# Fitting a minibinder to a Knr4/Smi1-like domain

How can a small helical protein cover a patch of aromatic and aliphatic side chains while accommodating the polar and charged groups around it? Burying nonpolar surface is generally favorable, but stripping water from a polar group is costly unless it gains a new partner. This site poses that problem on a Knr4/Smi1-like domain-containing protein from Bdelloidea. All structures and binding effects here are computed, not measured.

Target: MSVSGSFVRIESWLSKNAPNILGQLNKPISSIDELDKVEKMLDAKLPPSVREAYTFHNGESPESKGLFGGWRWLPLNEIIQWNDEQKNNVQKHHFIDFKPSFMIPLLISTISMNDLRYVETSDDNGQEETPVIEWNHEQPARDVKYGSFANYLSTFAERLELGEYILDADNPDKACGLILKK

Starting minibinder, 69 residues: MKTQEEKDEEIIDEVAEMLRKALDNGSEEGFKETAKFIKESSEGNPKLKRKLNQLFMLFYSIFWYRRSQ

Co-folded model of the target and the binder:
């Protein structure tokens, strides 16, 4: 399913079932130029579905509990901040030729604040989709969760429509998060 | 007397040494030991925990990258 089709489904579900979460999605980026600048700063290419997704929303607000069941989708500036911090670590620890943008974080856990879902950089022309991989700080592994960000979005849309996610009862009247039922 | 910042920096240095050793030896077990040490040494200190996990991710991504070549 297309990125745009997935957002139509997600936003329709959110408008009916979780309008406060819908309100935590940022506005789209102002132009495609913003993506080109980010890619220059990363010295890396975002996969096509990732680029397309940011044309619908620039991630989620810092206060969001995470649209994707406790995973907060990062705005572009937070991706750049993460990358800058890793560049500093590369320099400090003498990995001069290693580019930390090999891993491009897209989501952070709002529960732990230490777990990530990231994509690997695309090919030189930005045409290759790459997998969505989960970093679990307590059990580190290369844990592939989805074949692409497009697949992530379409799977999430389907799971919402199947009733697999519910609002977290601990804070139902504010920017509460979604949790998996059970 | 050491400040909290000085104590945290000592832990960061120790983790970096553990990660360097795990990377140089190609030791997935060394990374597992370091993950346990990070959990224990950063308990109750979320700022330190975040810094240590970012550092861990860097070394582990290099470890994985070298294995995939």
């Amino acid at each position: 399913m297309s990125v745009s089709g997935s957002f139509v489904r997600i936003e329709s579900w959110l408008s009916k079932n979780a309008p406060n979460i819908l309100g935590q999605l940022n506005k789209p980026i102002s132009s495609i130029d913003e993506l080109d600048k980010v890619e220059k700063m990363l010295d890396a290419k975002l996969p096509p579905s990732v680029r397309e997704a940011y044309t619908f929303h620039n991630g989620e607000s810092p206060e969001s509990k995470g649209l994707f069941g406790g995973w907060r989708w990062l705005p572009l500036n937070e991706i750049i901040q993460w990358n800058d911090e890793q560049k500093n670590n590369v320099q400090k620890h003498h990995f001069i030729d290693f580019k930390p943008s090999f891993m491009i974080p897209l989501l952070i856990s709002t529960i732990s604040m230490n777990d990530l879902r990231y994509v690997e950089t695309s090919d030189d022309n930005g045409q290759e989709e790459t997998p969505v991989i989960e970093w679990n700080h307590e059990q580190p592994a290369r844990d592939v969760k989805y074949g692409s960000f497009a697949n992530y979005l379409s799977t999430f849309a389907e799971r919402l429509e199947l009733g697999e996610y519910i609002l977290d009862a601990d804070n139902p009247d504010k920017a509460c998060g979604l949790i998996l039922k059970k | 007397m050491k400040t909290q910042e000085e104590k945290d920096e000592e832990i960061i240095d120790e983790v970096a040494e553990m990660l360097r050793k795990a990377l140089d030896n190609g030791s997935e077990e060394g990374f597992k030991e370091t993950a346990k040490f990070i959990k224990e040494s950063s308990e109750g200190n979320p700022k330190l925990k975040r810094k240590l996990n970012q550092l861990f991710m860097l070394f582990y991504s290099i470890f994985w990258y070298r294995r995939s070549q």

The binder's third helix makes most of the contacts, and edits lie there unless noted. Edited residues belong to the binder, and the partners they touch belong to the target. Each mutant is built from and compared with the reference, the best design so far. Edits come in pairs, so an outcome belongs to both.

## Leucine 55 to glutamate, leucine 58 to isoleucine

Leu55 rests on His93, and Leu58 on Asn89, Val90 and Phe98. What follows from adding a charge and moving a branch?

Result: Predicted binding is far weaker. The mutant cannot be placed reliably on the target, so its contacts are unknown. Burying a carboxylate may be costly, and isoleucine may fit the helix less well.

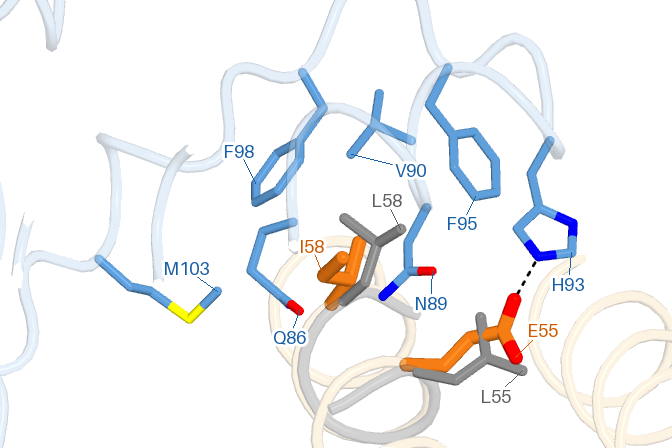
Leucine 55 to glutamate and leucine 58 to isoleucine, with old side chains gray, new ones orange, and target residues including Asn89, Val90, His93 and Phe98 blue. Dashes in these pictures mark polar contacts in a single prediction; a bond that most other predictions lack is treated as absent in the text.

## Glutamine 54 to tyrosine, leucine 55 to valine

Gln54 hydrogen-bonds to Glu85 and, through its backbone, to Gln86, while Leu55 meets His93. How do a ring and a shorter neighbor fare?

Result: The pair is predicted to be strongly deleterious. No trustworthy bound arrangement emerges, leaving the cause uncertain. Tyrosine may crowd the target helix, or valine may offer too little reach.

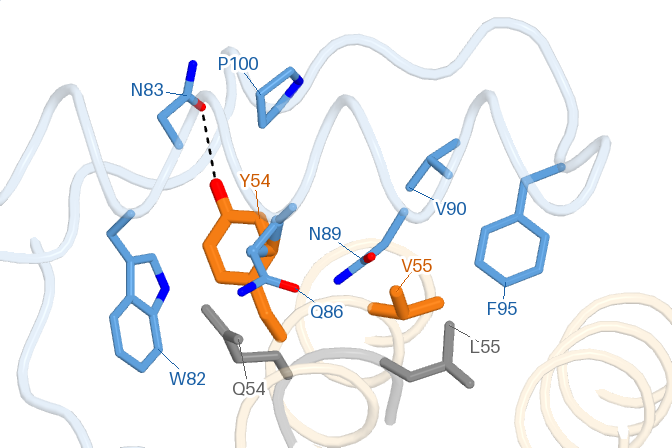
Glutamine 54 to tyrosine and leucine 55 to valine, with target Trp82, Gln86 and Asn89.

## Asparagine 53 to threonine, isoleucine 62 to valine

Asn53 touches His137, and Ile62 lies against Phe95 and Phe98. What do two small, branched residues do here?

Result: They are predicted to weaken binding. Thr53 touches Asn114 instead of His137, Val62 keeps both phenylalanines, and binder Ala35 loses target Pro140. Poorer coverage of the loop bearing His137 and Pro140 may be responsible.

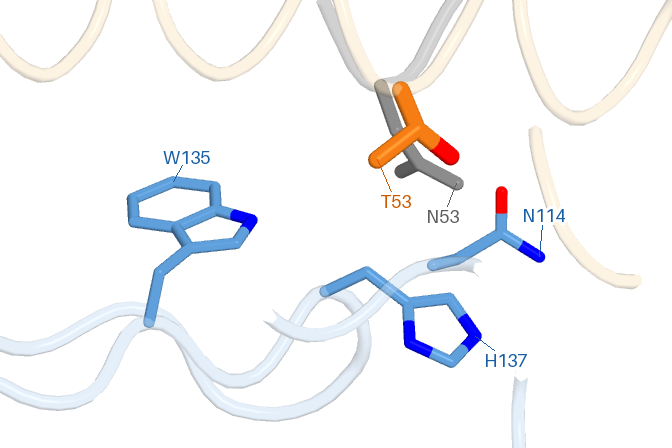
Asparagine 53 to threonine, with target Asn114, Trp135 and His137.

## Glutamine 54 to methionine, tryptophan 64 to methionine

Gln54 makes its hydrogen bonds to Glu85 and Gln86, while Trp64 leans on Phe102 and Arg142. How does the site respond to flexible, nonpolar replacements?

Result: Predicted binding is stronger, and this mutant becomes the reference. Met54 keeps the backbone bond and lies along Trp82, Glu85 and Gln86. Met64 retains only Arg142, and binder Ala35 and Lys39 lose their hold on target Pro140 and Glu138. The new packing around Met54 plausibly outweighs these losses.

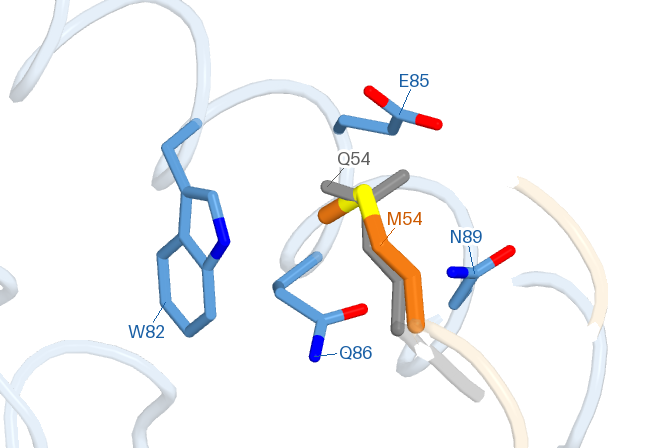
Glutamine 54 to methionine, with target Trp82, Glu85, Gln86 and Asn89.

## Asparagine 53 to tyrosine, methionine 57 to phenylalanine

Asn53 now hydrogen-bonds to Asn114 and touches His137. Met57 sits among Trp82, Met103, Leu116 and Trp135. What happens when both become aromatic?

Result: The edits are predicted to be beneficial, and both are carried forward. Tyr53 covers Asn114 and His137, while Phe57 keeps methionine's partners and adds Tyr118. Binder Lys39 regains its salt bridge to target Glu138. A ring probably fills the aromatic pocket around position 57 more completely.

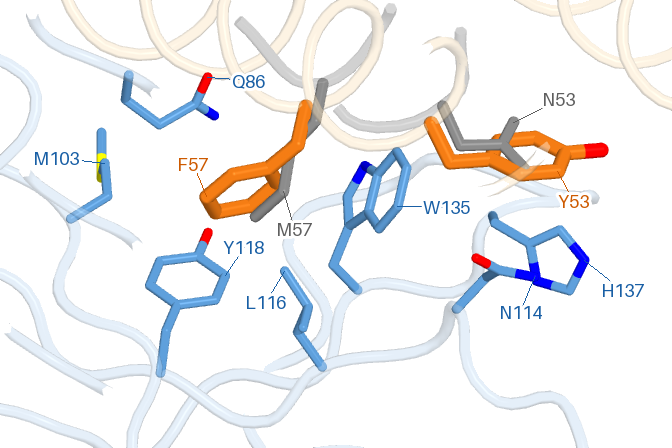
Asparagine 53 to tyrosine and methionine 57 to phenylalanine, with target Asn114, Leu116, Tyr118, Trp135 and His137.

## Phenylalanine 56 to alanine, isoleucine 62 to valine

Phe56 contacts Trp135 and Pro140, and Ile62 contacts Phe95 and Phe98. What is the effect of trimming both?

Result: Trimming is predicted to strengthen binding, giving a new reference. Ala56 still touches Trp135, and Val62 keeps its partners. The second helix gains contacts, Phe31 and Ala35 with target Pro140 and Lys39 with target Glu138, although binder Tyr60 loses a hydrogen bond to the Pro140 backbone. Removing the ring may let that helix settle against the loop. Val62 also appeared in a mutant with weaker predicted binding, so its own contribution is unclear.

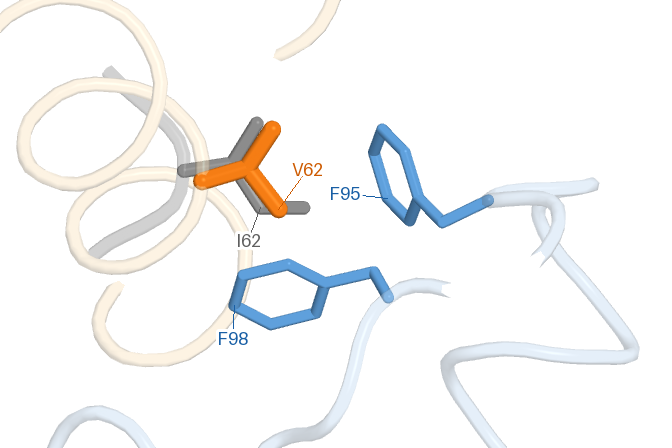
Isoleucine 62 to valine, with target Phe95 and Phe98.

## Tyrosine 53 to arginine, tyrosine 65 to methionine

Tyr53 spans Asn114 and His137, while Tyr65 meets Phe98 and Phe102. How do flexible chains compare with these rings?

Result: Predicted binding is weaker. Arg53 hydrogen-bonds to the Met113 backbone and touches Asn114 and Trp135, but leaves His137. Met65 keeps both phenylalanines and adds Met103. The new contacts may not repay the cost of ordering two mobile chains.

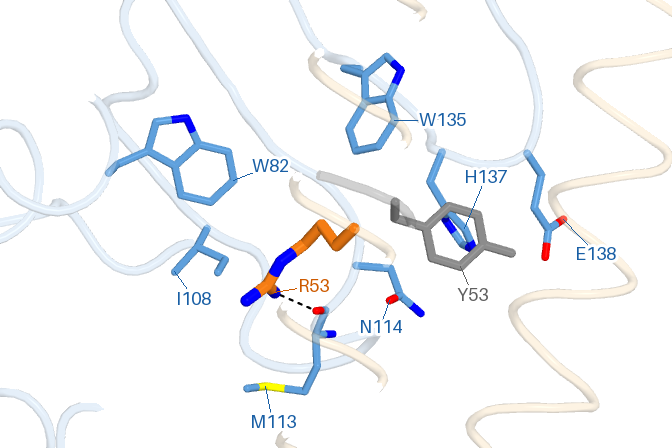
Tyrosine 53 to arginine, with target Met113, Asn114, Trp135 and His137.

## Phenylalanine 31 to alanine, tyrosine 60 to tryptophan

Phe31, on the second helix, touches Pro140. Tyr60 lies against Trp135, Pro140 and Ala141 and hydrogen-bonds to the Arg142 backbone. What comes of shifting bulk between them?

Result: The shift is predicted to be deleterious. Ala31 has no lasting contact. Trp60 adds packing against Met103 and Arg142, and hydrogen-bonds to Tyr118 instead. Losing either the Phe31 ring or the original hydrogen bond could outweigh that broader coverage.

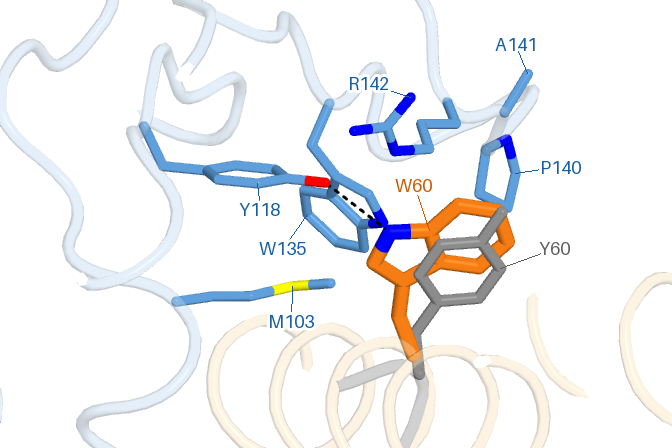
Tyrosine 60 to tryptophan, with target Tyr118, Trp135, Pro140 and Arg142.

## Leucine 55 to methionine, alanine 56 to phenylalanine

Leu55 now touches Asn89 and His93, and Ala56 touches Trp135. What if the ring returns beside an unbranched neighbor?

Result: This combination is predicted to weaken binding. Met55 keeps only His93. Phe56 reaches Pro140 again, while binder Phe31 and Ala35 lose it. This supports the idea that the ring competes with the second helix, though methionine may contribute.

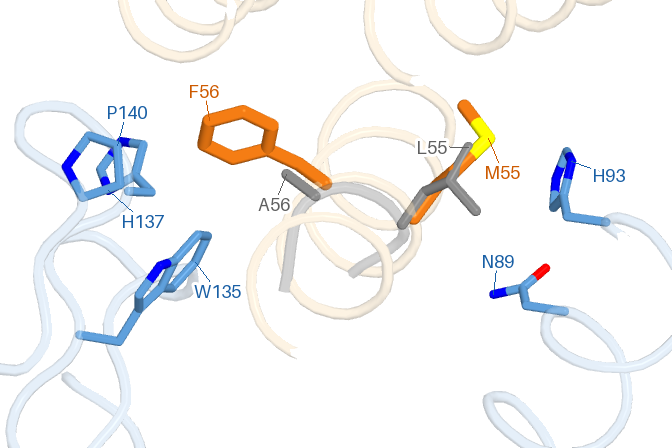
Leucine 55 to methionine and alanine 56 to phenylalanine, with target Asn89, His93, Trp135 and Pro140.

## Alanine 16 to tyrosine, tyrosine 53 to serine

Ala16, on the first helix, grazes His93, while Tyr53 covers Asn114 and His137. Does it matter where the tyrosine sits?

Result: Moving it is predicted to be deleterious. Tyr16 settles against His93, but Ser53 reaches only Asn114, and binder Ala56 loses target Trp135. Like threonine and arginine, serine gives up His137, suggesting that this contact matters.

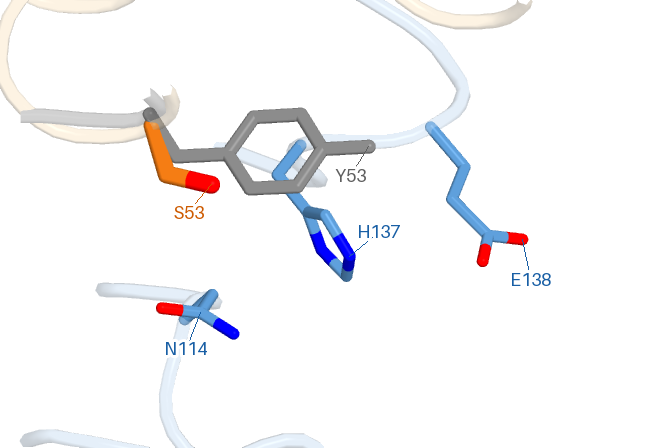
Tyrosine 53 to serine, with target Asn114, His137 and Glu138.

## Alanine 35 to arginine, tyrosine 65 to tryptophan

Ala35, on the second helix, sits against Glu138 and Pro140, and Tyr65 against Phe98 and Phe102. What does enlarging both do?

Result: Predicted binding is weaker. Arg35 touches Trp135 and His137 and hydrogen-bonds to the backbones of Asn136, His137 and Gln139. Trp65 gains no partners. Binder Phe31 loses target Pro140, and binder Lys39 loses its salt bridge, so arginine may disturb the second helix's fit.

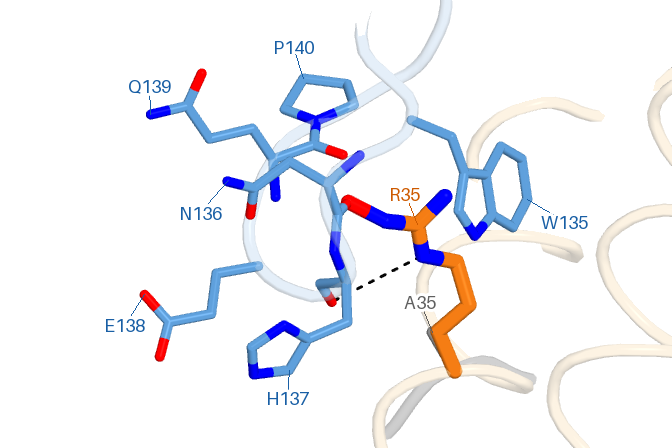
Alanine 35 to arginine, with target Trp135 through Pro140.

## Arginine 50 to aspartate, phenylalanine 57 to glutamine

Arg50 forms a salt bridge with Glu85. Phe57 nestles among Trp82, Met103, Pro105, Leu116, Tyr118 and Trp135. How do a reversed charge and an amide fare?

Result: Together they are predicted to weaken binding. Asp50 trades the salt bridge for a hydrogen bond to Asn114. Gln57 hydrogen-bonds to Gln86 but keeps only Trp135 from the pocket, probably leaving it underfilled.

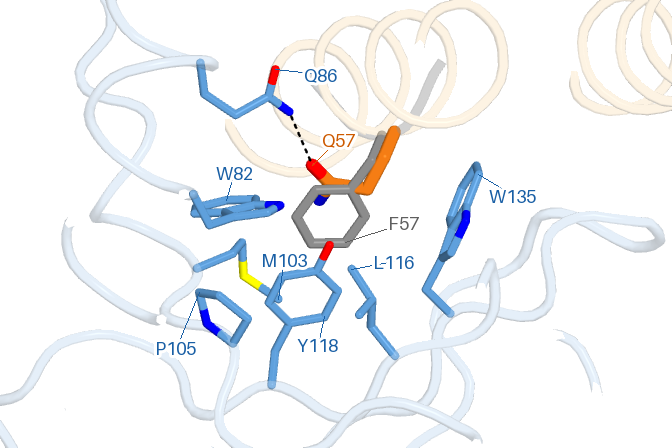
Phenylalanine 57 to glutamine, with target Trp82, Gln86, Met103, Leu116 and Trp135.

## Lysine 49 to tyrosine, methionine 64 to phenylalanine

Lys49 brushes Asn114, and Met64 now contacts Met103 and Arg142. What do rings bring to these positions?

Result: The pair is predicted to be deleterious. Tyr49 touches Asn114 and His137, hydrogen-bonding to the latter, while binder Tyr53 loses His137. Phe64 keeps Arg142 but loses Met103. The tyrosines may compete for one surface, and phenylalanine may adapt less readily than methionine.

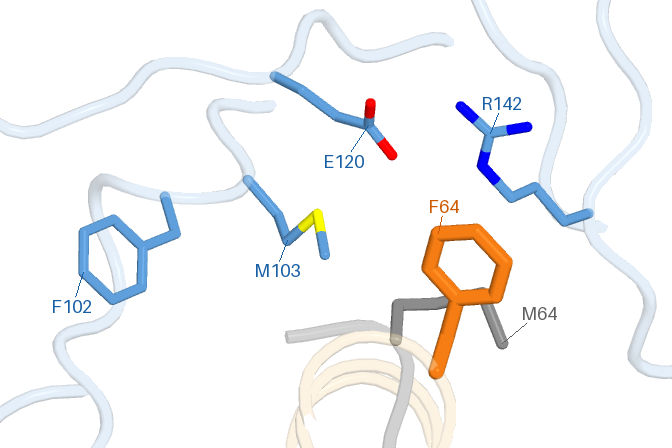
Methionine 64 to phenylalanine, with target Phe102, Met103 and Arg142.

## Lysine 32 to phenylalanine, arginine 50 to serine

Lys32, on the second helix, skims Gln139 and Pro140, while Arg50 pairs with Glu85. What happens without these positive charges?

Result: The change is predicted to be roughly neutral, and the reference stays. Phe32 rests on Gln139, and Ser50 only grazes Asn114. Either the salt bridge contributes little or the new packing offsets its loss.

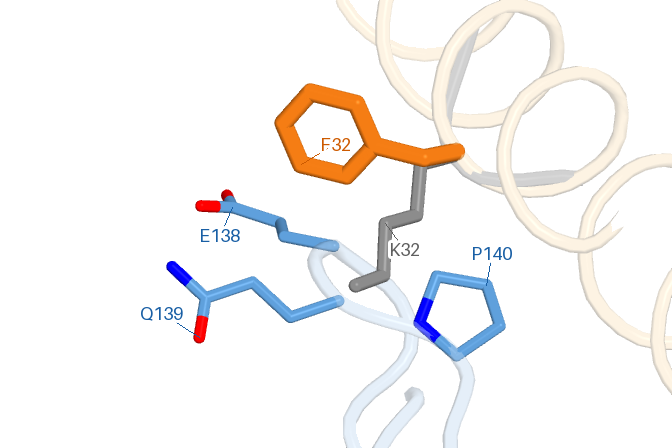
Lysine 32 to phenylalanine, with target Glu138, Gln139 and Pro140.

## Glutamate 9 to lysine, glutamate 28 to methionine

Glu9, on the first helix, now scarcely reaches Lys92. Glu28, on the second, brushes Pro140 and Ala141. How much do these acids matter?

Result: Predicted binding is essentially unchanged, and neither edit is kept. Lys9 finds no steady partner. Met28 and binder Lys32 pick up target Pro140 as binder Phe31, Ala35 and Tyr60 release it, perhaps an even exchange.

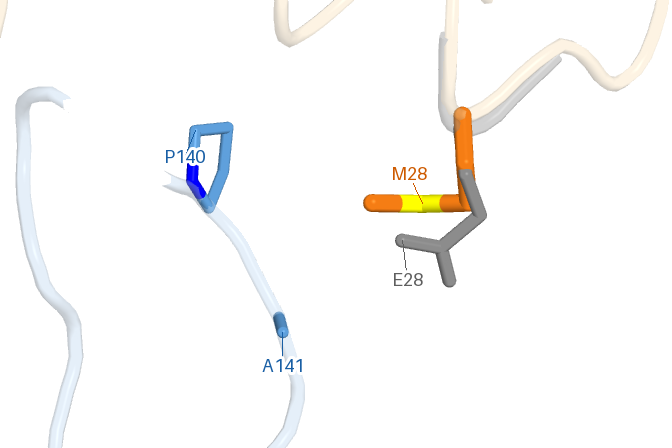
Glutamate 28 to methionine, with target Pro140 and Ala141.

## Lysine 32 to tryptophan, leucine 58 to threonine

Lys32 lightly touches Gln139 and Pro140, whereas Leu58 sits among Asn89, Val90, Phe95 and Phe98. What follows from a larger residue at the edge and a polar one in the middle?

Result: The edits are predicted to weaken binding. Trp32 covers Gln139 and Pro140 and hydrogen-bonds to the Pro140 backbone. Thr58 hydrogen-bonds to Asn89 but abandons the nonpolar partners, which likely costs more than the new bonds return.

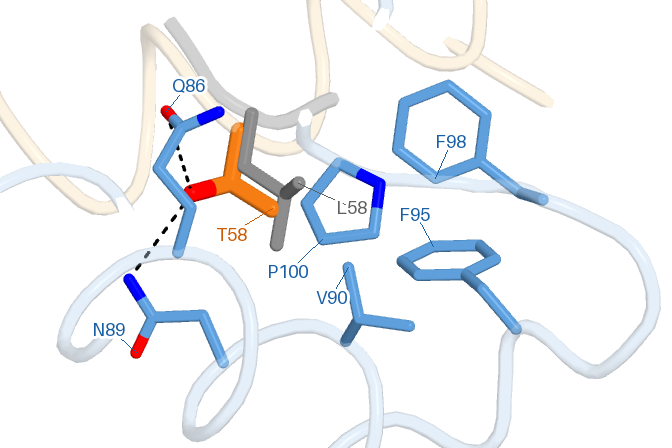
Leucine 58 to threonine, with target Asn89, Val90, Phe95 and Phe98.

## Phenylalanine 57 to leucine, tyrosine 65 to histidine

Phe57 occupies the pocket lined by Trp82 and Trp135, and Tyr65 meets Phe98 and Phe102. How do smaller counterparts compare?

Result: Predicted binding is weaker. Leu57 keeps Trp82, Met103 and Trp135 but misses Pro105, Leu116 and Tyr118. His65 retains both partners with a more polar ring. The pocket seems to need size as well as hydrophobicity, although histidine may share responsibility.

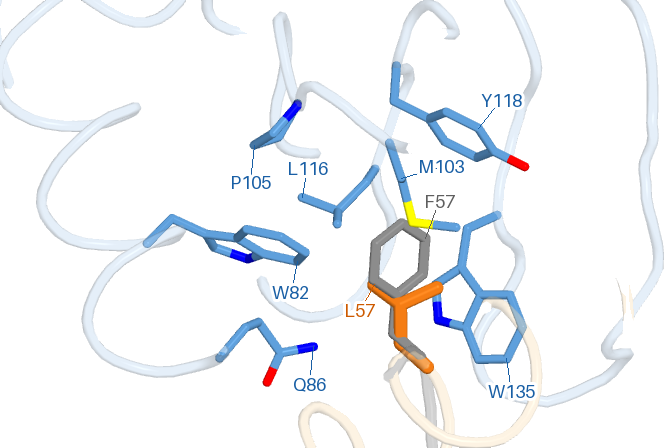
Phenylalanine 57 to leucine, with target Trp82, Pro105, Leu116, Tyr118 and Trp135.

## The resulting design

The best design overall carries Tyr53, Met54, Ala56, Phe57, Val62 and Met64, and its predicted binding is far stronger than that of the starting design. Its interface is modelled with confidence.

Final sequence: MKTQEEKDEEIIDEVAEMLRKALDNGSEEGFKETAKFIKESSEGNPKLKRKLYMLAFLFYSVFMYRRSQ

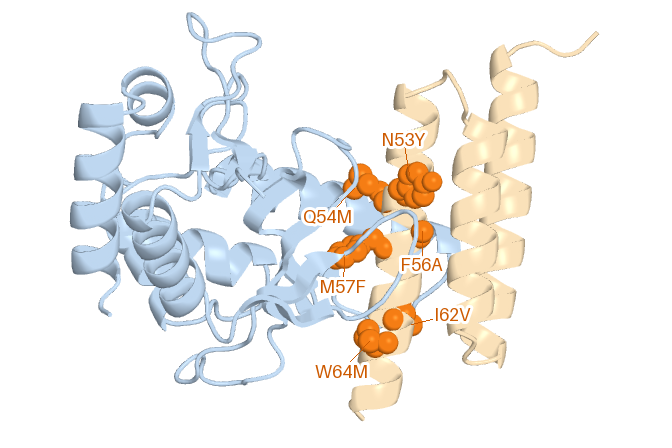
The whole final complex, with the target pale blue, the binder pale orange and side chains that differ from the start as orange spheres.

## What this target wants

The predictions favor a largely nonpolar face on the binder's third helix, though paired edits make each preference an inference. At its center, Phe57 fills the target's pocket between Trp82 and Trp135, while Leu55 and Leu58 cover the target stretch from Asn89 to Phe98. Tyr53 spans target Asn114 and His137, flexible Met54 lies along target Trp82, and Tyr60 combines packing with a hydrogen bond to the target's Arg142 backbone. Binder Phe59, Val62, Met64 and Tyr65 complete the face.

Small residues are favored at binder positions 35 and 56, apparently letting the second helix meet the target loop around Pro140. Peripheral charges seem more negotiable. The predictions argue against polar replacements at binder positions 55, 57 and 58, against crowding that loop, and against giving up nonpolar packing merely to gain a hydrogen bond.